# A nanobody against Ribonuclease VapC, residue by residue

A leucine projects from a loop of the target, Ribonuclease VapC from Cyanophyceae, into a cluster of nonpolar side chains on the starting nanobody. Nearby, a short helix carries a second leucine between an aspartate and an arginine. All binding effects described here are estimated from modelled structures, and none has been tested by experiment.

Target sequence: MGYLLDTNMVTAILKENPKVTNQLESLNRQNEEVFISGITYYEIERGLLAVKAVKKLSDFEKFLKKYQILLLDDMAIFQKASEIYADLKQRGLPIQDADIFIAATATIHNLIVVSHDSDLLRIKELQLEDWLQEELN

Starting nanobody: QWQLVESGGGLVQAGGSLRLSCTASGFLVSRYLMGWYRQTAGNEREWVAFIDKDGDINYADSVKGRFTISRDNAKNTVYLQMNSLKPEDTAVYYCATLVLVRHQAEWYWGQGTPVTVSS

Predicted complex (target, then binder):
């Protein structure tokens, strides 16, 4: 099963959060595929450039050498994103376009989205993990 | 354990008002999407109003302008103020939130509070 890391998970990795780092290392030992979206790349890169975070930019470059970036390069992704948007609007649960495209990318590639963003819970049938959340008892 | 407890339902005449309350325990309402659904006999539950963690609010068209959702974080409670009630608003009202269970989002419901609007 493959995984798509959302922006907040990559940010947590760059901050060396032990929960997230340990889980990522476990997936690597299991030879599970891990990806990020071009949307996540853009969100992190623009933020680091804006504050001139040279060390974090270098760490991000090292991270990018290990994990493939999935681009919005298939019309199926845009069609799925449109369906997600329409469903969310009809149900009174709109979310931002960036999250919709990440979810659509994961759906088309049959990936589990790893995110701490509860907005993604609004998307029907999206496979999710949250490596920062405590489980319900 | 997590709980959602609704209260404030009852019998009211058309044109009247009711305020529903939903008190949560086991989690903070300020950190989750919170909302209200309603259900009439033989029909699917329909959404009424949502308030998210950022304070963004959405109403169903059928209640817009008449109902107001709000949140009191100190009391860990979400409210639904229902004004100008119509017989069509008669339903069981459910408080709800979304939670992650394994790899999927699931709705977590209260037991519901009945509202009857008489003509």
């Amino acid at each position: 099963m493959g995984y798509l890391l959302d922006t907040n998970m990559v940010t947590a990795i760059l901050k060396e959060n032990p929960k997230v780092t340990n889980q990522l290392e476990s997936l690597n030992r299991q030879n599970e595929e891990v990806f990020i979206s071009g949307i996540t790349y853009y969100e992190i890169e623009r933020g680091l450039l804006a504050v001139k975070a040279v060390k974090k930019l270098s760490d991000f470059e090292k991270f990018l050498k290990k994990y493939q970036i999935l681009l919005l390069d298939d019309m199926a992704i845009f069609q799925k994103a449109s369906e997600i948007y329409a469903d969310l609007k009809q149900r009174g649960l709109p979310i931002q376009d960036a999250d919709i495209f990440i979810a659509a990318t994961a759906t088309i590639h049959n990936l589990i989205v790893v995110s701490h963003d509860s907005d993604l819970l609004r998307i029907k049938e999206l496979q999710l993990e949250d490596w920062l959340q405590e489980e319900l008892n | 354990q997590w709980q959602l407890v609704e209260s404030g339902g009852g019998l009211v005449q058309a044109g009247g008002s009711l305020r529903l309350s939903c008190t949560a325990s086991g989690f903070l309402v300020s950190r989750y999407l919170m909302g209200w659904y309603r259900q009439t006999a033989g029909n699917e539950r329909e959404w009424v109003a949502f308030i998210d963690k950022d304070g963004d609010i959405n109403y169903a068209d059928s209640v817009k302008g008449r109902f107001t959702i709000s949140r009191d974080n100190a009391k860990n409670t979400v409210y639904l103020q229902m004004n100008s009630l119509k017989p069509e608003d008669t339903a069981v009202y459910y408080c709800a939130t979304l939670v992650l269970v394994r790899h999927q989002a699931e709705w977590y419901w209260g037991q519901g509070t009945p509202v009857t609007v008489s003509s």

Residues are numbered sequentially along each chain, without an antibody scheme. Each round edits the best nanobody so far, called the reference, and is compared with it.

## The target's Leu93 loop and Leu121 patch

Binder Asn58 rests on target Gly92 and Pro94, while binder His103 hydrogen-bonds to target Leu128 and Glu129. What does N58Q/H103Y do? The variant is a poorer predicted binder. Gln58 keeps the same neighbours, but Tyr103 only grazes target Leu126 through Leu128. The lost hydrogen bonds at position 103 are the likeliest cost.

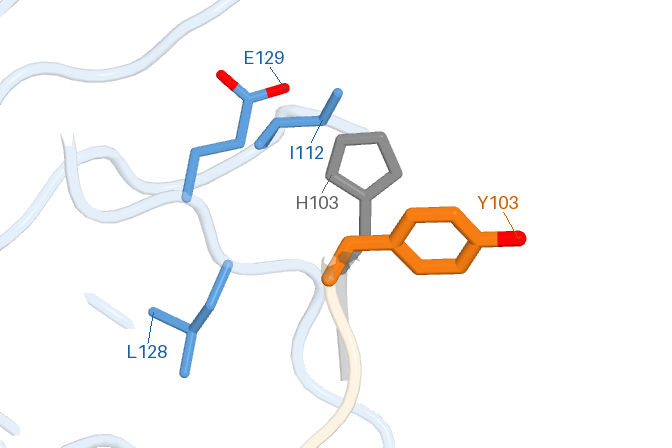
H103Y beside target Ile112, Leu128 and Glu129, with the old side chain gray, the new one orange and target residues blue. These views use one predicted model apiece and draw its polar contacts as dashes; the text counts only contacts that most of the models share.

How does L100M/W107I fare, given that binder Leu100 lies against target Leu121, Leu128 and Glu129, and binder Trp107 against target Leu93? The modelled interface deteriorates sharply. The nanobody can no longer be placed reliably, so its new contacts are unknown. Isoleucine may be too small to replace the broad tryptophan ring, though the flexible methionine could also contribute.

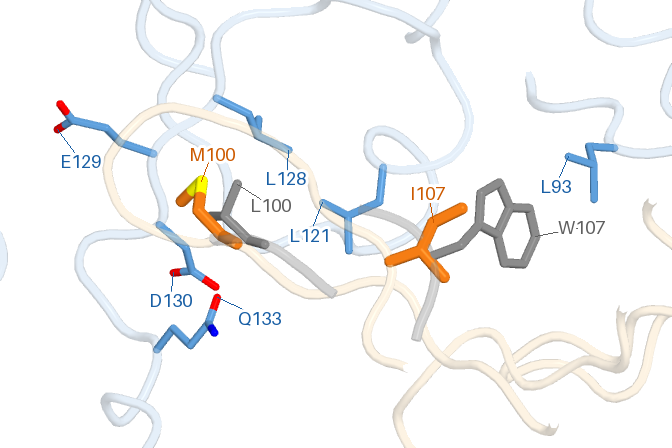
L100M/W107I with target Leu93, Leu121, Leu128 and Glu129.

Binder Asp52 forms a salt bridge with target Arg122 but sits near the like-charged Asp119, and binder Leu98 contacts target Leu121 and Arg122. What follows from D52F/L98F? The pair is predicted to be highly damaging, and no dependable binding orientation emerges. Phenylalanine cannot make the salt bridge, and the added rings may crowd the helix.

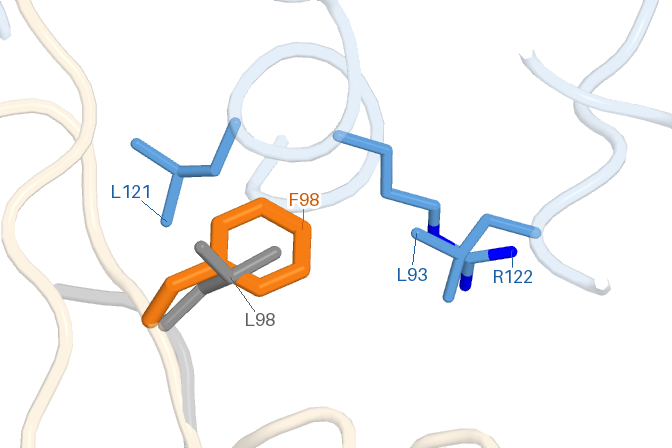
L98F, laid onto the reference's pose, near target Leu93, Leu121 and Arg122.

What happens with F50D/A105F, where binder Phe50 touches target Leu93 and binder Ala105 touches target Leu121? It comes out far behind in the prediction, with an uncertain placement. Either edit could be responsible: one puts a charge against a nonpolar leucine, and the other puts a ring where a methyl group already reaches the target.

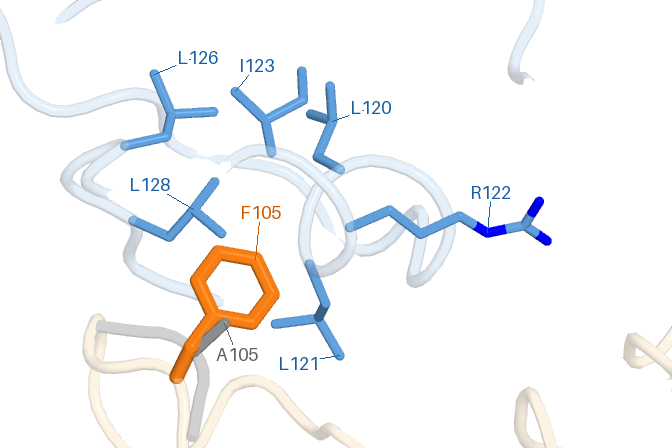
A105F, laid onto the reference's pose, near target Leu121, Leu126 and Leu128.

Binder Asn58 meets target Gly92 and Pro94, while binder Gln104 skims target Glu125 and Leu126. How does N58Y/Q104R compare? It is a much poorer predicted binder, so the start remains the reference. No trustworthy complex shows why. Tyrosine may be too bulky beside the loop, but the arginine's effect is not separated here.

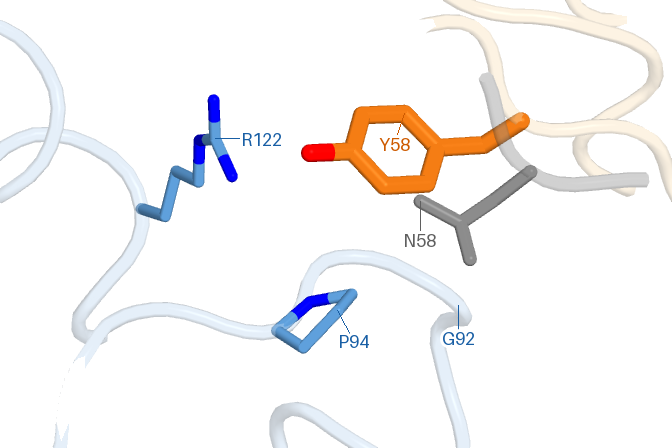
N58Y near target Gly92, Pro94 and Arg122.

## CDR3 and the target surface around Glu129

Binder Arg31 has only a glancing contact with target Ser118, and binder His103 hydrogen-bonds to target Leu128 and Glu129. What is the effect of R31L/H103R? The modelled interface improves, and both edits enter the reference. Arg103 keeps the backbone pairing with target Leu128, forms a salt bridge with Glu129, hydrogen-bonds to Tyr3 and lies against Ile112. Leu31 makes no lasting contact, so arginine's reach and charge probably explain the gain.

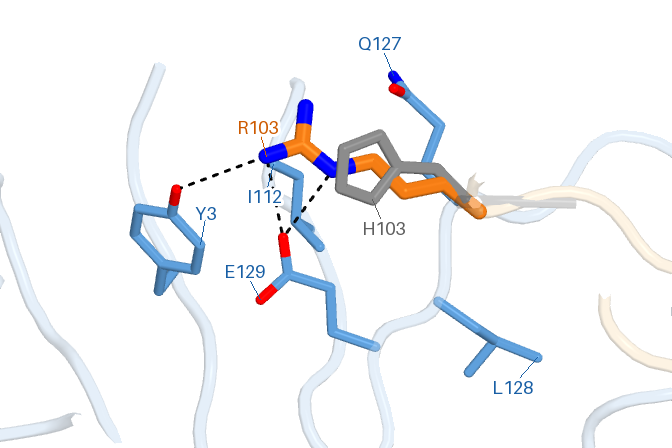
H103R among target Tyr3, Ile112, Leu128 and Glu129.

Binder Leu98 covers target Leu121 and Arg122, and binder Leu100 covers target Leu121 and Leu128. Where does L98I/L100K leave the design? The combination is predicted to be strongly deleterious, with no settled docking geometry. Isoleucine branches closer to the backbone and may fit the helix poorly, although the lysine cannot be excluded as a cause.

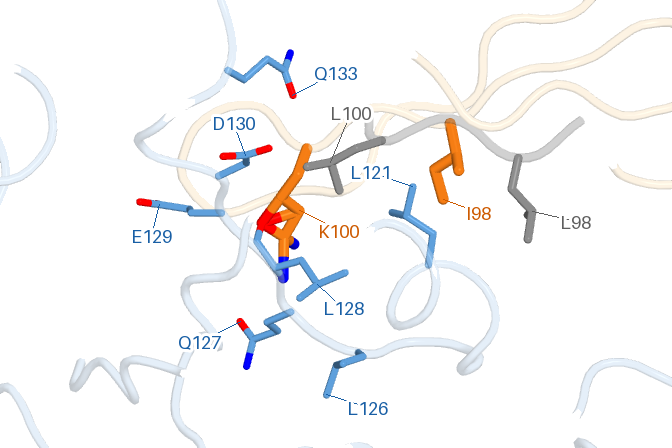
L98I/L100K near target Leu121, Leu128, Glu129 and Asp130.

What about V99T/L100R, which replaces binder Val99, faintly touching target Leu121, and binder Leu100, resting on target Leu121 and Leu128? It is predicted to be neutral, and the reference stays. Thr99 remains peripheral. Arg100 preserves the packing and adds a salt bridge to target Glu135, while binder Arg103 also meets target Gln127. Arginine's aliphatic stem apparently can stand in for leucine, which shifts suspicion in the previous round toward L98I.

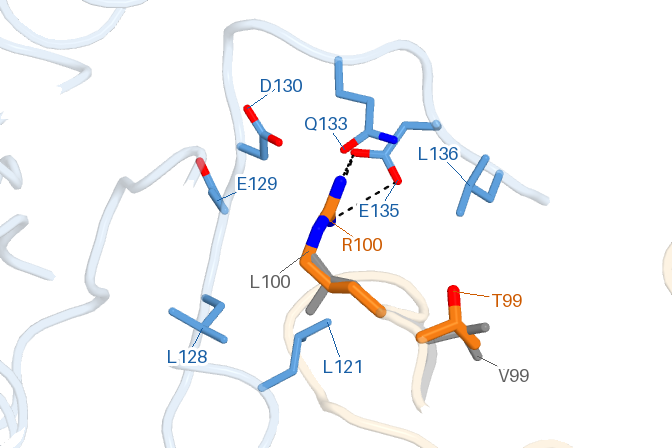
V99T/L100R with target Leu121, Leu128 and Glu135.

Binder Asp56 has no regular target partner, and binder Gln104 brushes target Glu125 through Gln127. Does D56N/Q104R alter the picture? The pair is predicted to be tolerated, with no clear gain, and is not kept. Arg104 forms a salt bridge with target Glu125 and hydrogen-bonds to its backbone, but water may compete for such contacts at the rim. This tolerance suggests that N58Y was the trouble in N58Y/Q104R.

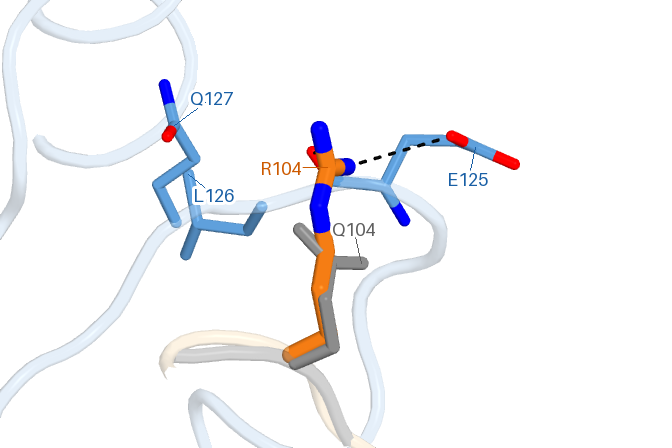
Q104R beside target Glu125, Leu126 and Gln127.

Binder Arg103 engages target Tyr3, Ile112, Leu128 and Glu129, while its neighbour Gln104 only skims the surface. What comes of R103I/Q104N? The variant falls behind in the prediction. Ile103 retains the backbone bond to target Leu128 and touches Gln127, and Asn104 has no persistent contact. Losing arginine's salt bridge and hydrogen bond plausibly accounts for the drop.

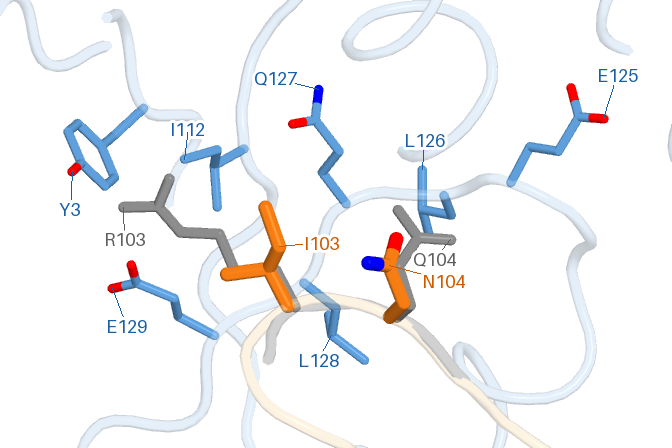
R103I/Q104N with target Tyr3, Gln127, Leu128 and Glu129.

## CDR1 and the charged rim

How does the design respond to L33Y/K53T, when binder Leu33 leans on target Leu93 and binder Lys53 pairs with target Asp119? The modelled interface deteriorates severely, leaving no reliable arrangement to inspect. Threonine cannot supply the salt bridge, and tyrosine may overfill the space beside target Leu93. Their shares of the loss are unknown.

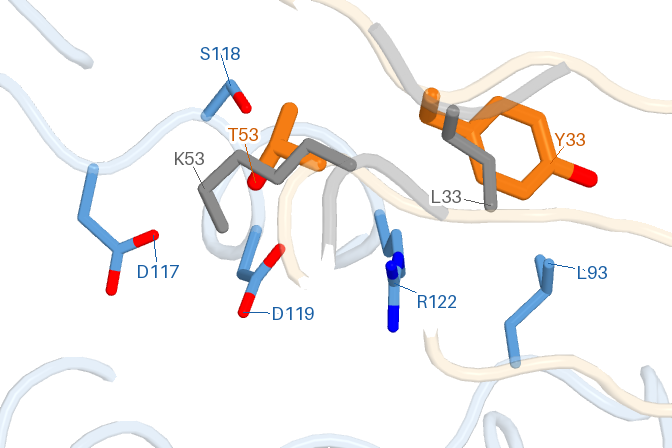
L33Y/K53T near target Leu93, Asp119 and Arg122.

Binder Tyr32 makes no consistent target contact, and binder Gln104 lightly touches target Glu125 through Gln127. What does Y32K/Q104K bring? It is predicted to be beneficial and becomes the reference. Lys32 has no steady partner either, and Lys104 only grazes target Leu126, so the contacts do not explain the result. Added positive charge may suit this rather acidic face.

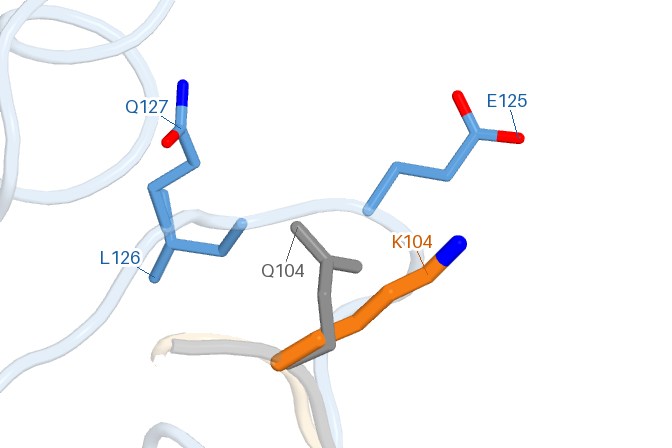
Q104K beside target Glu125, Leu126 and Gln127.

## Around target Gly92 and the helix edge

Binder Phe50 sits on target Leu93, and binder Lys53 forms a salt bridge with target Asp119. How does F50L/K53E turn out? It is a poorer predicted binder. Leu50 touches target Gly92 and Leu93, but binder Trp107 loses target Leu93 and binder Asn58 loses target Pro94. Glu53 bonds to target Ser118 and Arg122, yet lies close to Asp119. Charge repulsion and looser packing may outweigh the new bonds.

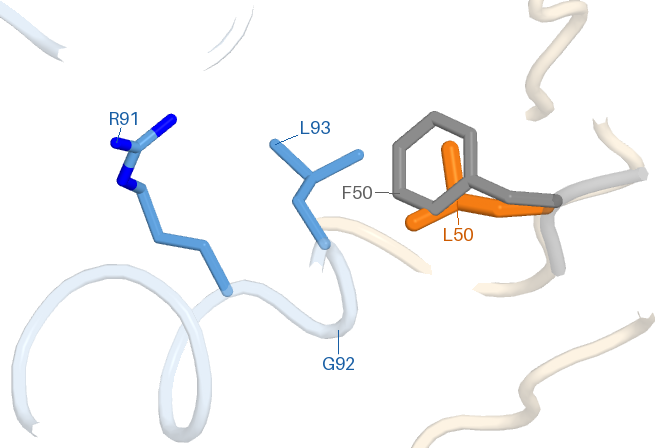
F50L against target Arg91, Gly92 and Leu93.

What results from F50Y/V99L, with binder Phe50 on target Leu93 and binder Val99 just reaching target Leu121? The prediction puts it far behind. Tyr50 contacts target Gly92 and Leu93, while Leu99 has no stable contact. Binder Asn58 gains a hydrogen bond to target Gly92 but leaves Pro94, and binder Trp107 again parts from target Leu93. The extra hydroxyl may shift how the loop is seated.

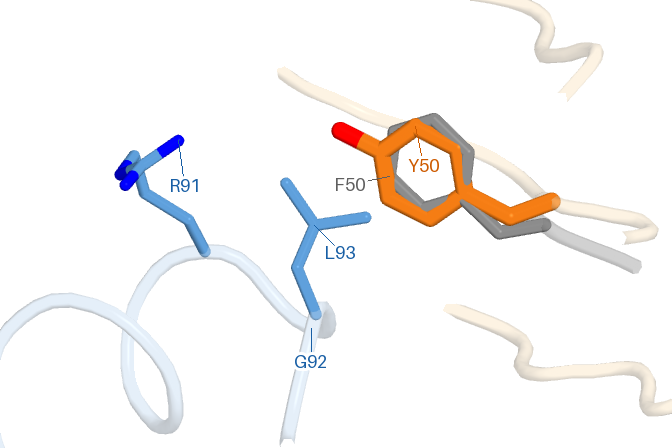
F50Y against target Arg91, Gly92 and Leu93.

Binder Asn58 lies against target Gly92 and Pro94, and binder Ala105 against target Leu121. What is the effect of N58T/A105S? The pair is predicted to be advantageous and is carried forward. Both residues keep their packing and add a hydrogen bond to the target backbone, Thr58 at Gly92 and Ser105 at Leu121. Small hydroxyl side chains seem to reach these groups without crowding, though neither edit is tested alone.

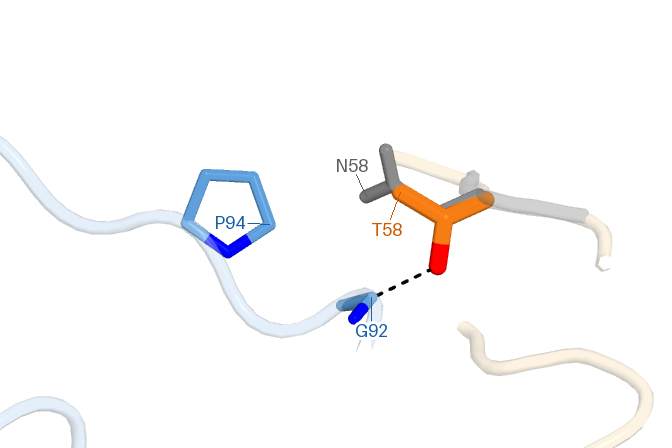
N58T beside target Gly92 and Pro94.

Binder Arg103 bonds to target Tyr3, Leu128 and Glu129, and binder Ser105 to the backbone of target Leu121. How does R103N/S105E fare? It is a far poorer predicted binder. Asn103 keeps only the backbone pairing with target Leu128. Glu105 touches target Leu121 and Lys124, and its hydrogen bond goes to the Glu125 backbone instead. The likely costs are arginine's lost contacts and an added acid near target glutamates.

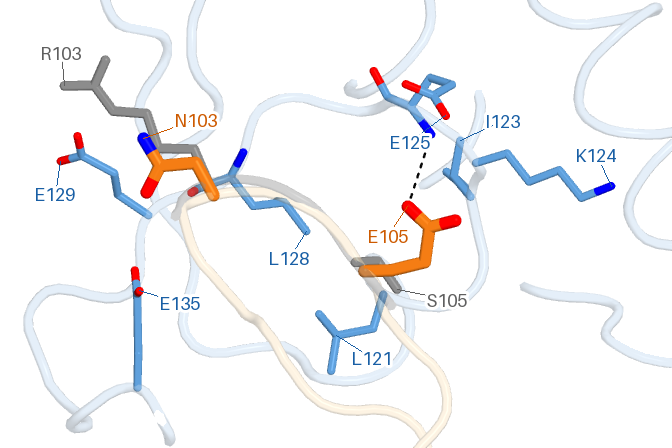
R103N/S105E with target Leu121, Lys124, Glu125, Leu128 and Glu129.

Binder Leu33 now spans target Leu93 and Arg122, and binder Phe50 shares target Leu93. What does L33V/F50Y do? The modelled interface deteriorates greatly. Val33 hardly reaches either partner, and Tyr50 again adds target Gly92. Binder Trp47 loses its hydrogen bond to target Gln90, and binder Asp54 approaches the like-charged target Asp119. A disturbed fit around the loop probably outweighs a new bond from the binder's Leu31 backbone to target Ser118.

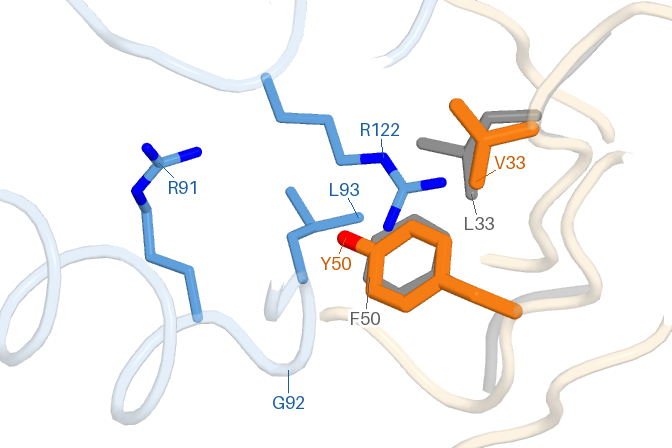
L33V/F50Y near target Gly92, Leu93 and Arg122.

Where does F50W/V99Y land, enlarging binder Phe50 on target Leu93 and binder Val99 at the fringe of target Leu121? It is predicted to be very damaging. Trp50 keeps target Leu93 and hydrogen-bonds to the Arg91 backbone, and Tyr99 reaches target Leu136. However, binder Trp47 loses its bond to target Gln90, and binder Trp107 loses target Leu93. The larger ring appears to gain contact at its neighbours' expense.

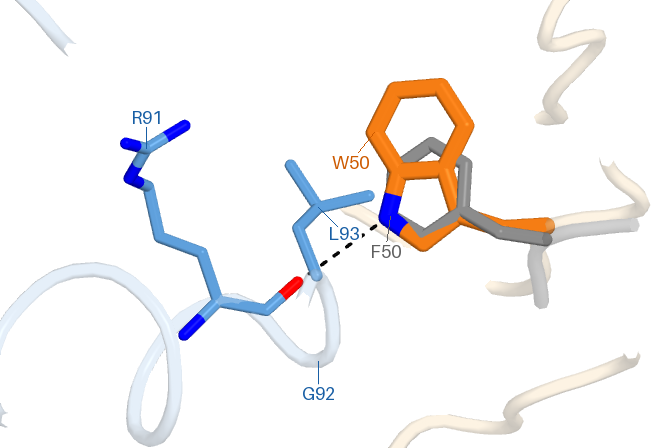
F50W against target Arg91, Gly92 and Leu93.

## The interface as a whole

The best design carries R31L/Y32K/N58T/H103R/Q104K/A105S. It is a far better predicted binder than the start, and its interface is modelled with confidence.

Final nanobody: QWQLVESGGGLVQAGGSLRLSCTASGFLVSLKLMGWYRQTAGNEREWVAFIDKDGDITYADSVKGRFTISRDNAKNTVYLQMNSLKPEDTAVYYCATLVLVRRKSEWYWGQGTPVTVSS

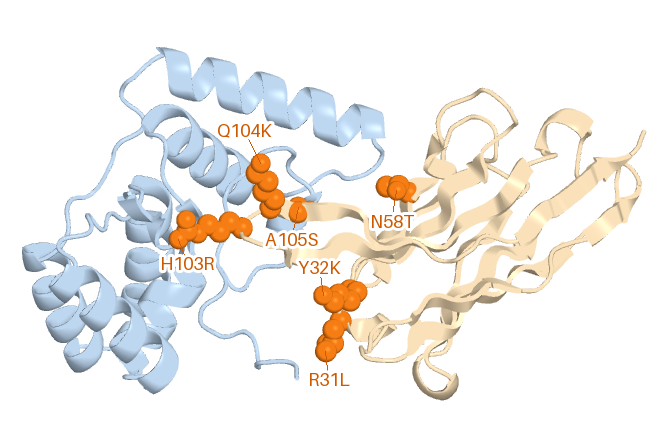
The final complex, with the target pale blue, the binder pale orange and side chains that differ from the start as orange spheres.

The predictions favor a close nonpolar fit around the target's leucines: binder Leu33, Phe50 and Trp107 on target Leu93, and binder Leu98 and Leu100 on target Leu121, with arginine tolerated at position 100. Binder Trp47 and the small hydroxyl residues Thr58 and Ser105 bond to the target backbone. The favored charge pairs are binder Asp52 with target Arg122, binder Lys53 with target Asp119, and the long binder Arg103 with target Glu129.

Because the edits come in pairs, single-position preferences remain inferences. Within that limit, the predictions disfavor replacing binder Phe50 or Arg103, reshaping its Leu33, Leu98 or Trp107, and placing a ring at 58 or a ring or acid at 105. They favor new polar contacts that leave the surrounding packing intact.